# Mutating a nanobody against an ABM domain protein

The site on this ABM domain-containing protein from Debaryomycetaceae poses a mixed chemical problem. Aliphatic and aromatic side chains from its helices and strands lie beside acidic helical residues and a polar, basic loop, so a binder must cover nonpolar surface without stranding charged groups. The structures and binding effects described here are all computed, and only experiments could confirm them.

Target: MGIITQEPPYYMVSFISKFTSDINHEEYSEIAQLMVSLAQKQPGYLGVDSVRDPITTQGITISYWKDKSCILNWKQNIDHQLAQRNGKGKFYSLFQVKIAKVESAYEFNKDA

Starting nanobody: QVQLVESGGGVVQPGRSLRLSCAASGSISSINLMGWYRQAPGKQRELVASILVIGGYTNYADSVKGRFTISRDNSKNTMYLQMNSLKPEDTAVYYCYARELGFAGFELIANDNYWGQGTQVTVSS

Folding the sequences together gives this model.
């Protein structure tokens, strides 16, 4: 799951995070599902991979985008939809974001 | 500072329909997500459906997709849950909620939310 079939070059955004100790998992799940749904509607969205370690709570979400301008447009569009809010994160104790260009890719699927 | 008032609960037979309403009042300008949770006896509270105030994007729990429809009337600041083809498994207290969403690090974040008092839905023969 999460293997992109689009030919490079394209871009990826990594979001590495850890939960707060008092996170409400049901509320987080609701917001995460909404996030994926909103991203799927954005011009230039190519896909997403996400995993989270249930013990350490460290999570890695990688989203894939046609180009850097699509990433900026995604953020600006979401900021516009949520413009009335100075929301503070209540899910994460930390997060890190990295933006990278994918110059080549390959895959293997044993059963394909 | 935000008040949510539910209505429309009741007792119905399996296969029938109910429509829940949630009216929002107070300082609602910062609210950008509304929705419904439910809690059945002996179970954890679970998401049923949610809707963005602007844009109208909806999200549904798998257990209700195709049977329930969430909608909102902006002129009345009222959200609705149309529940069709009700099953005994839908028996629960249904809670309206509203919250403020923000955006940080390319993921959504949530502030505190507001909850209604709950309305009982009972599906029994």
């Amino acid at each position: 799951m999460g293997i992109i079939t689009q030919e490079p070059p394209y871009y990826m955004v990594s979001f590495i995070s850890k939960f707060t100790s008092d996170i409400n998992h049901e509320e987080y799940s609701e917001i995460a599902q909404l996030m994926v749904s909103l991203a799927q509607k954005q011009p230039g969205y190519l896909g997403v991979d996400s995993v989270r370690d249930p013990i350490t709570t460290q999570g890695i979400t990688i989203s894939y985008w046609k180009d850097k301008s699509c990433i900026l447009n995604w953020k600006q569009n979401i900021d516009h939809q949520l413009a009335q809010r100075n929301g503070k994160g209540k899910f994460y104790s930390l997060f890190q974001v990295k933006i990278a260009k994918v110059e080549s890719a390959y895959e293997f699927n044993k059963d394909a | 500072q935000v008040q949510l008032v539910e209505s429309g609960g009741g007792v119905v037979q399996p296969g029938r329909s109910l429509r829940l309403s949630c009216a929002a009042s107070g300082s609602i300008s910062s609210i950008n997500l509304m929705g419904w949770y439910r809690q059945a006896p002996g179970k954890q509270r679970e998401l049923v459906a949610s809707i963005l105030v602007i844009g109208g994007y909806t999200n549904y729990a798998d257990s209700v997709k195709g049977r329930f429809t969430i909608s909102r009337d902006n002129s009345k600041n009222t959200m609705y849950l149309q529940m069709n083809s009700l099953k005994p498994e839908d028996t629960a207290v249904y809670y309206c909620y509203a919250r403020e969403l923000g955006f940080a690090g390319f993921e959504l974040i949530a502030n505190d939310n507001y909850w209604g008092q709950g309305t009982q839905v009972t599906v029994s023969s």

Numbering runs sequentially along each chain, without an antibody scheme. Mutations are always in the nanobody, and target residues are identified as such. Each step is compared with the working design, the best so far. Mutations made together share one outcome, so individual explanations are inferences.

Step 1. L101Y with F106V, both in CDR3, is predicted to be damaging. L101 rests against target I31, and F106 sits among target V13, I71, W74 and V97. The variant cannot be placed reliably on the target, but valine plausibly underfills the space of the ring.

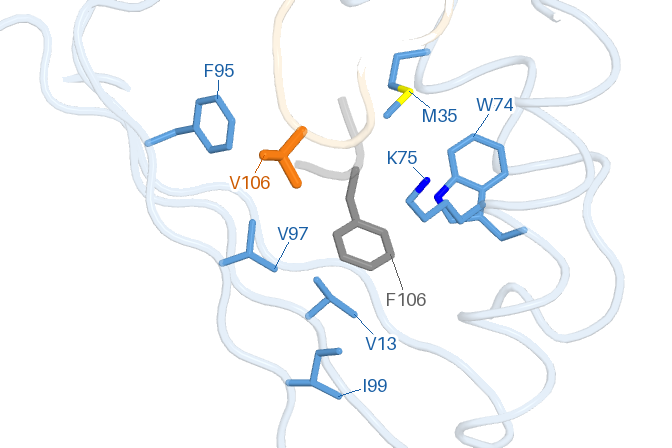
F106V overlaid on the earlier pose near target V13, W74 and V97, with the old side chain gray, the new one orange and target residues blue. In every panel, a dashed line is a polar contact in that particular model; a bond that most other predictions lack is treated as absent in the text.

Step 2. With L33N in CDR1 and Y97F and E107Y in CDR3, predicted affinity is lower. No dependable complex emerges. Asparagine makes the contact with target L34 polar, phenylalanine lacks the hydroxyl for bonding to target E30, and tyrosine replaces a glutamate bonded to target Y92.

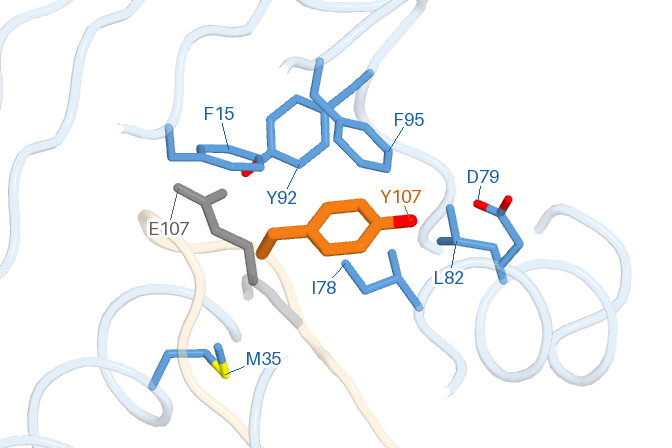
E107Y with target F15, M35, Y92 and F95.

Step 3. Y57V in CDR2, together with E107G and A110V, is expected to hurt. The binding geometry is uncertain. Y57 had touched target S37 and K41, glycine gives up the side chain that met target F15 and Y92, and valine adds bulk against target I31 and F91.

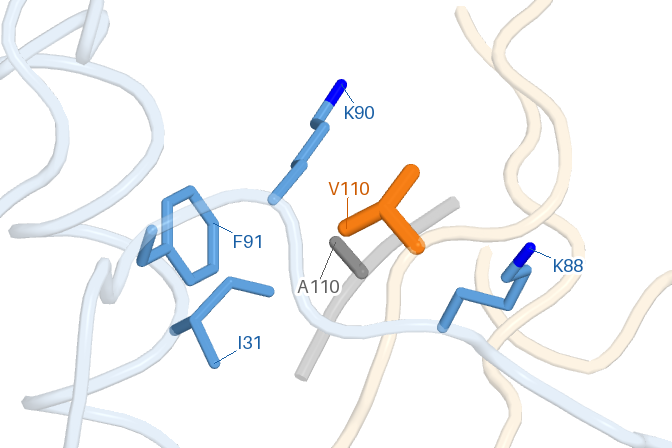
A110V overlaid on the earlier pose, beside target I31 and F91.

Step 4. Predicted affinity is lower for A104G plus N113K in CDR3. A104 only grazes target F95, while N113 hydrogen-bonds to target E27. Lysine might seem suited to that acid, yet no reliable arrangement is found. Its length or glycine's flexibility could be responsible.

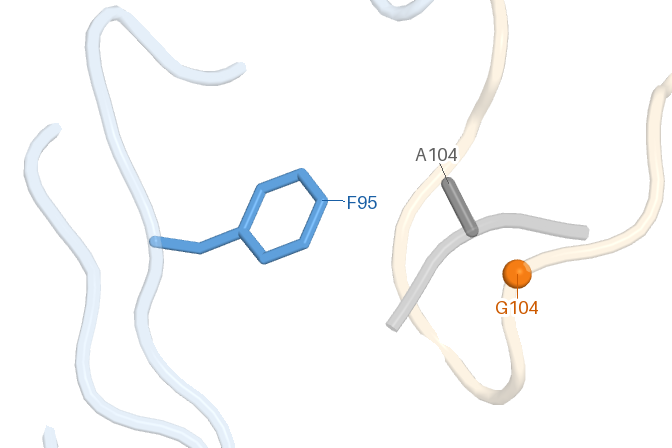
A104G overlaid on the earlier pose, beside target F95.

Step 5. N32G in CDR1, with G55E and Y57V in CDR2, is predicted to be advantageous. G55 had no steady partner, whereas E55 lies against target L38 and hydrogen-bonds to target Q42. V57 keeps target S37 and K41 and adds L34 and L38, suggesting that a compact hydrophobe suits this helix. These gains appear to outweigh a fainter contact with target L82 at position 32 and a lost backbone bond between framework L47 and target E26. Y57V also appeared in step 3, so a losing combination need not condemn each member. All three mutations enter the working design.

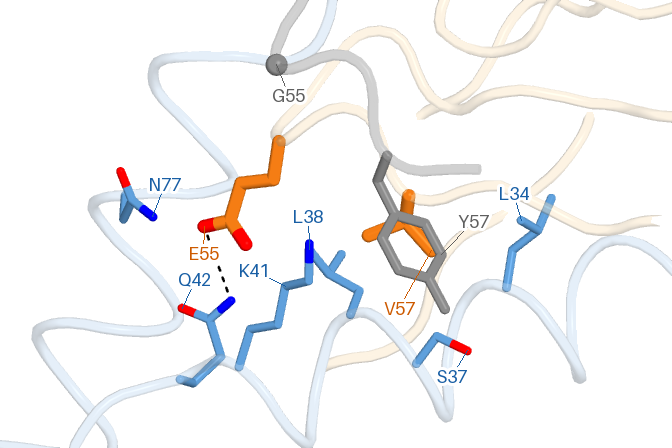
Y57V and G55E with target L34, S37, L38, K41 and Q42.

Step 6. Y97G with G105S is expected to hurt badly. The complex cannot be modelled with confidence. Glycine removes both the ring and the hydroxyl that engage target E30, while serine puts a polar group near the nonpolar target residues F15, F95 and V97.

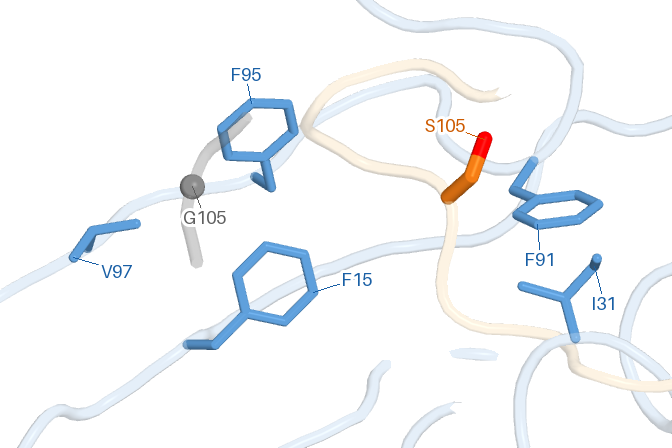
G105S overlaid on the earlier pose, near target F15, F95 and V97.

Step 7. S30L in CDR1 and E55T give much lower predicted affinity. S30 only brushes target A83 and R85, and leucine's position is unresolved because the variant has no credible placement. Threonine may be too short to reproduce glutamate's reach across target L38 to Q42.

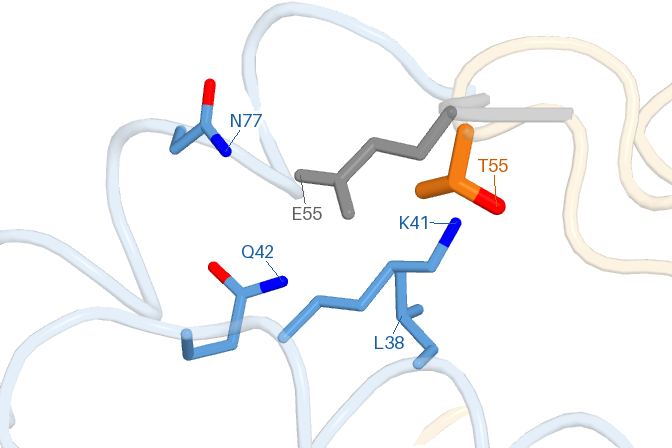
E55T overlaid on the earlier pose, near target L38 and Q42.

Step 8. G56D in CDR2 with A104V is expected to help. Valine turns alanine's glancing touch on target F95 into real packing, a plausible gain from a little more nonpolar bulk, although nanobody L108 loses target I31. Position 56 has no steady partner before or after, so contacts reveal no role for it. Both mutations are kept.

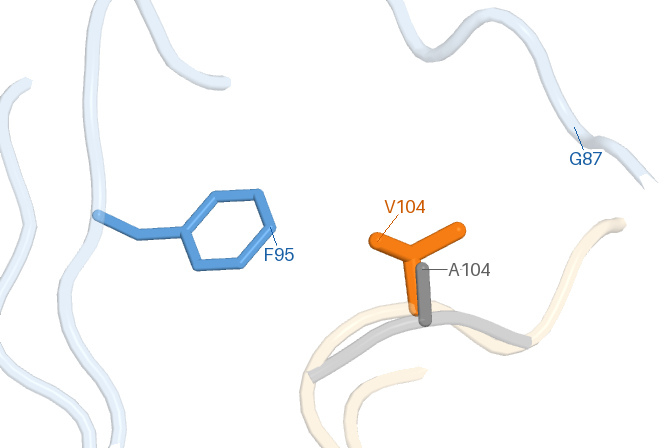
A104V with target G87 and F95.

Step 9. R99K and G105K, both in CDR3, are predicted to be severely damaging, and no trustworthy complex results. R99 forms salt bridges with target E27 and E30. Lysine keeps the charge but lacks the broad guanidinium group that can span both acids. The other lysine brings charge and bulk to a nonpolar patch.

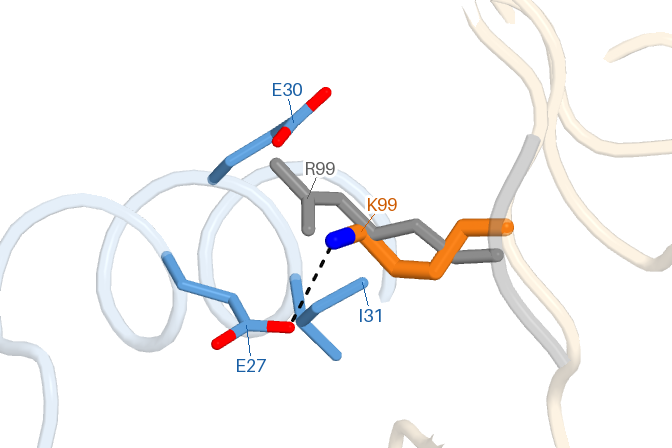
R99K with target E27, E30 and I31.

Step 10. Predicted affinity is higher with G102T and E107Q in CDR3. Where glycine only skimmed target L82 and Q84, threonine hydrogen-bonds to Q84. Nanobody F103 also gains a backbone bond to that residue, and I109 reaches target K88. Q107 preserves the contact with target F15, and a neutral amide may be easier to bury there than a carboxylate. The working design takes both.

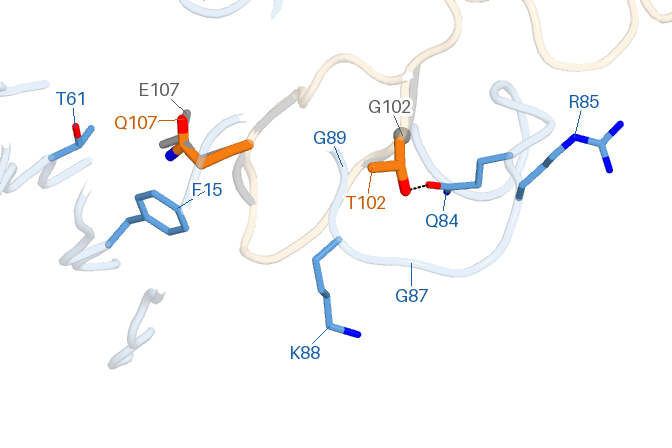
G102T and E107Q with target F15, Q84 and K88.

Step 11. The combination L33I, F103L and F106L is expected to hurt greatly. I33 trades target E30 for I31. L103 loses target M35 and W74, along with a backbone bond to K75, and L106 no longer reaches target V97 and I99. Despite some new backbone bonds, the leucines apparently leave hydrophobic space unfilled.

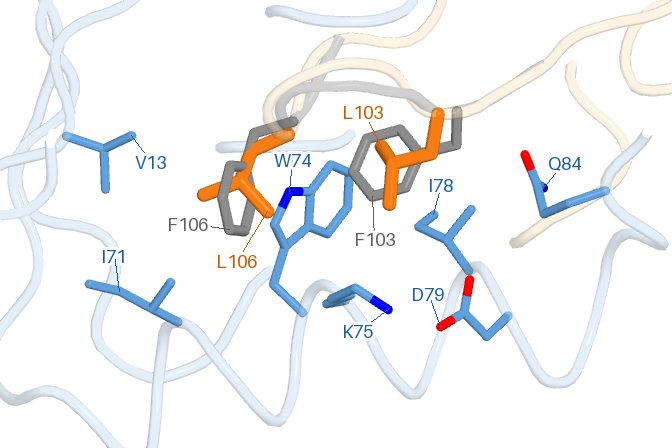
F106L and F103L with target V13, I71, W74, K75 and I78.

Step 12. R99W plus A110Y has far lower predicted affinity. Tryptophan lies against target E27, E30 and I31 but cannot form arginine's salt bridges. Y110 keeps the backbone bond to target K90 and contact with F91, while losing E27. Nanobody F103 also leaves target M35, so the added bulk may disturb CDR3.

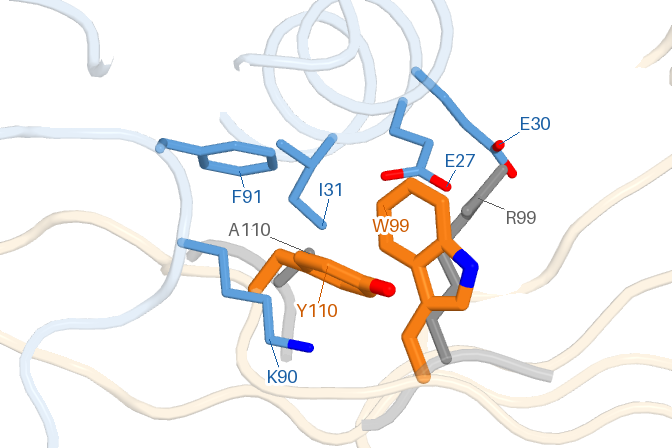
A110Y and R99W with target E27, E30, K90 and F91.

Step 13. N59Y in CDR2, with Q107Y and L108F, is predicted to be highly damaging. Y59 loses the hydrogen bond to target Q33. However, Y107 gains bonds to target V13, T61 and S63, and F108 extends beyond target M35 to Y28, I31, A32 and F91. These new contacts do not explain the result. Nanobody L33, Y97 and R99 lose packing against target L34, E30 and E27, respectively, hinting that the larger rings shift the interface.

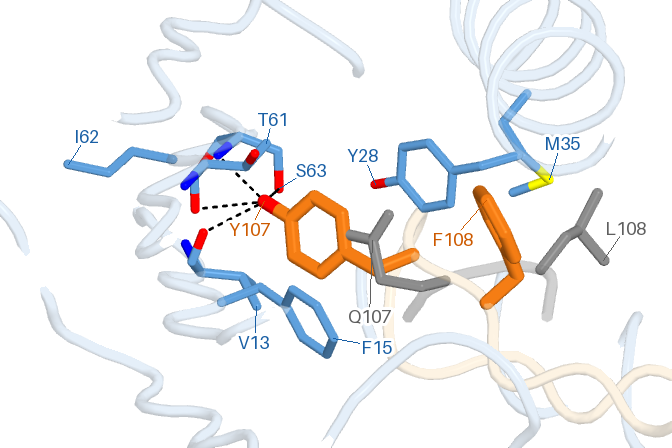
L108F and Q107Y with target F15, Y28, M35, T61 and S63.

Step 14. Trimming two side chains, through I54V in CDR2 and A110G, lowers predicted affinity. V54 retains target L38, Q81 and L82 but falls short of I78. G110 keeps the backbone bond to target K90 but loses E27 and F91. Each mutation removes just one carbon, which seems to leave useful surface uncovered.

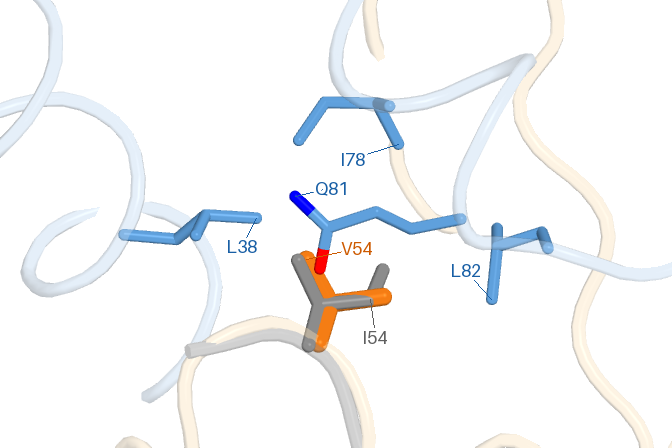
I54V with target L38, I78, Q81 and L82.

Step 15. G32Y with N59D is expected to hurt considerably, and the variant's placement is uncertain. Tyrosine may crowd the space near target L82. Aspartate replaces an amide bonded to target Q33 and brings negative charge toward an already acidic helix.

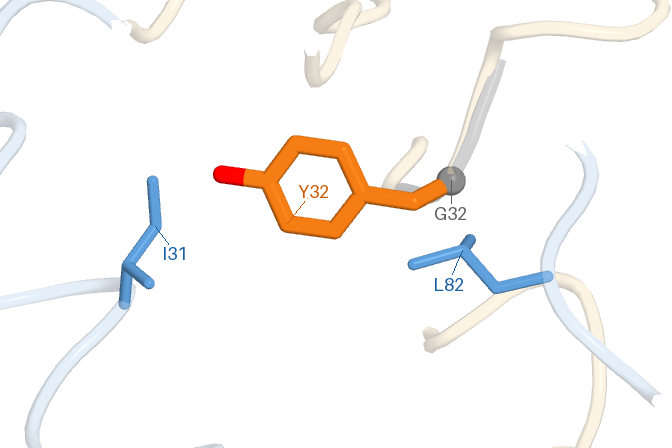
G32Y overlaid on the earlier pose, near target I31 and L82.

Step 16. For R99D with L108Y, predicted affinity is much lower. No convincing complex is obtained, but aspartate would likely repel target E27 and E30, which arginine attracts. Tyrosine also brings a larger, more polar group to the contact with target M35.

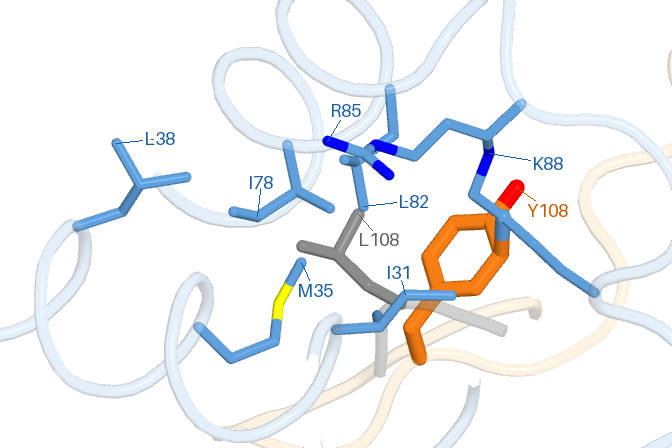
L108Y with target I31, M35, L38 and I78.

Step 17. F106L, N111D and N113D together are predicted to be very damaging. Without a reliable geometry, the old contacts are the only guide. Leucine again shrinks a well-enclosed ring, and D113 places an acid where asparagine bonded to target E27. N111 binds target K90 through its backbone, so that mutation is harder to interpret.

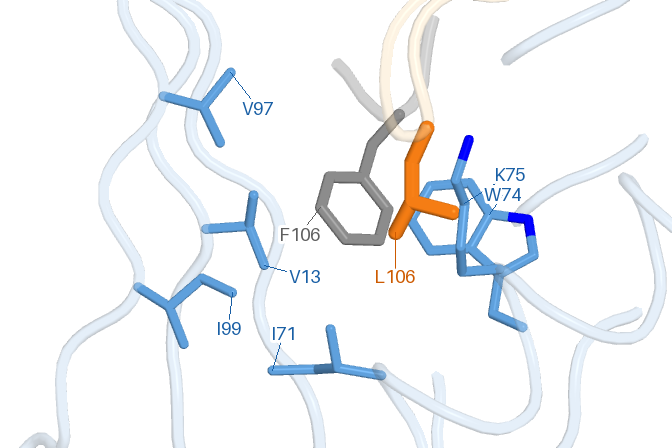
F106L overlaid on the earlier pose, among target V13, I71, W74, V97 and I99.

Step 18. L52R in CDR2 with N113S is expected to hurt substantially, leaving no well-defined complex. Arginine puts a charge where leucine met target L34 and L38, and serine may be too short to reach target E27.

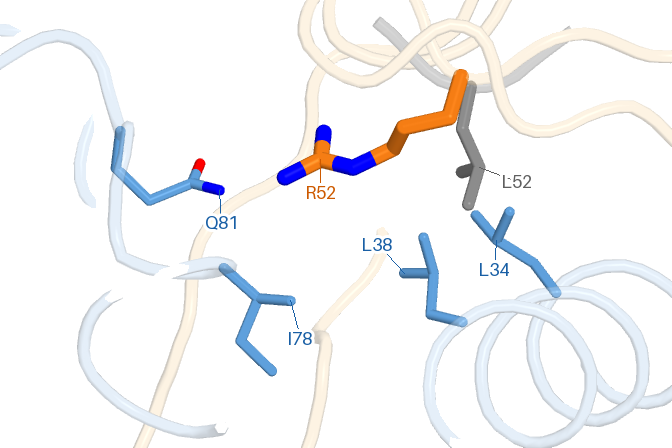
L52R with target L34, L38, I78 and Q81.

Step 19. I109T with N111R in CDR3 is predicted to be tolerated, with essentially no change. Threonine keeps target G89 and F91 but loses K88 and Y92. R111 retains the backbone bond to target K90 while approaching the like-charged R85. A new bond from nanobody E55 to target Q81 may compensate. The working design stays as it is.

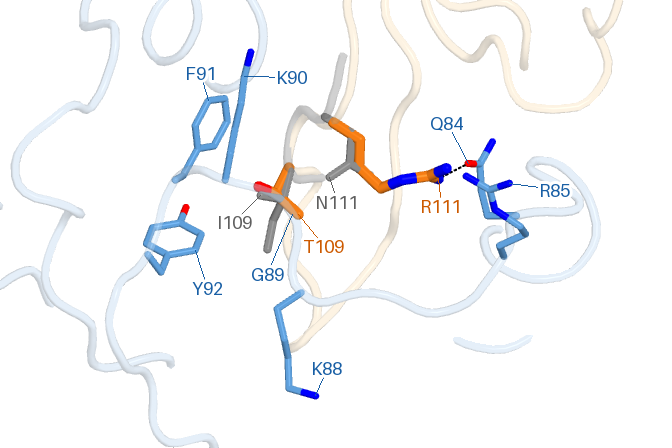
I109T and N111R with target R85, K88, K90, F91 and Y92.

The best design comes from step 10 and carries N32G, G55E, G56D, Y57V, G102T, A104V and E107Q. Its modelled interface is confident, and its predicted affinity is far higher than that of the start.

Final nanobody: QVQLVESGGGVVQPGRSLRLSCAASGSISSIGLMGWYRQAPGKQRELVASILVIEDVTNYADSVKGRFTISRDNSKNTMYLQMNSLKPEDTAVYYCYARELTFVGFQLIANDNYWGQGTQVTVSS

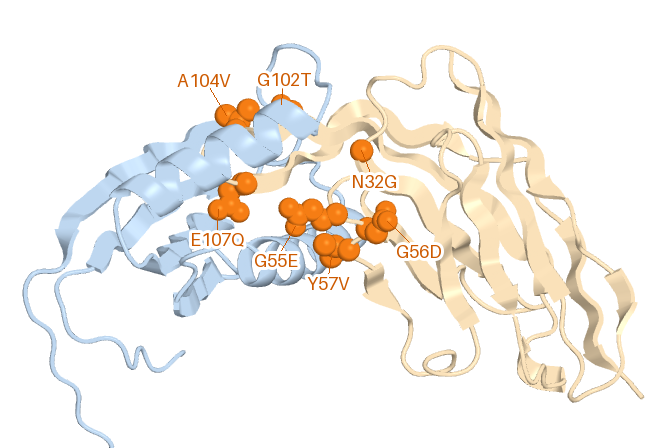
The final complex, with the target pale blue, the nanobody pale orange and side chains that differ from the start as orange spheres.

For this target, the predictions favor a hydrophobic CDR3 with well-matched polar partners around it. Nanobody F103 and F106 supply aromatic bulk around target W74, supported by V104 against target F95, L108 against M35 and a small A110 against F91. In CDR2, aliphatic L52, I54 and V57 cover target L38 and its surroundings. The acidic target pair E27 and E30 is best served by nanobody R99, Y97 and N113. Nanobody E55, N59 and T102 provide hydrogen bonds to target Q42, Q33 and Q84, respectively, and neutral Q107 fits beside target F15.

Although no mutation was tested alone, the predictions argue against shrinking the two phenylalanines, replacing R99, adding side chains at G105, placing acids near the target's glutamates or introducing large rings at positions 107, 108 and 110. They favor modest additions that reach a nearby partner while preserving the existing core.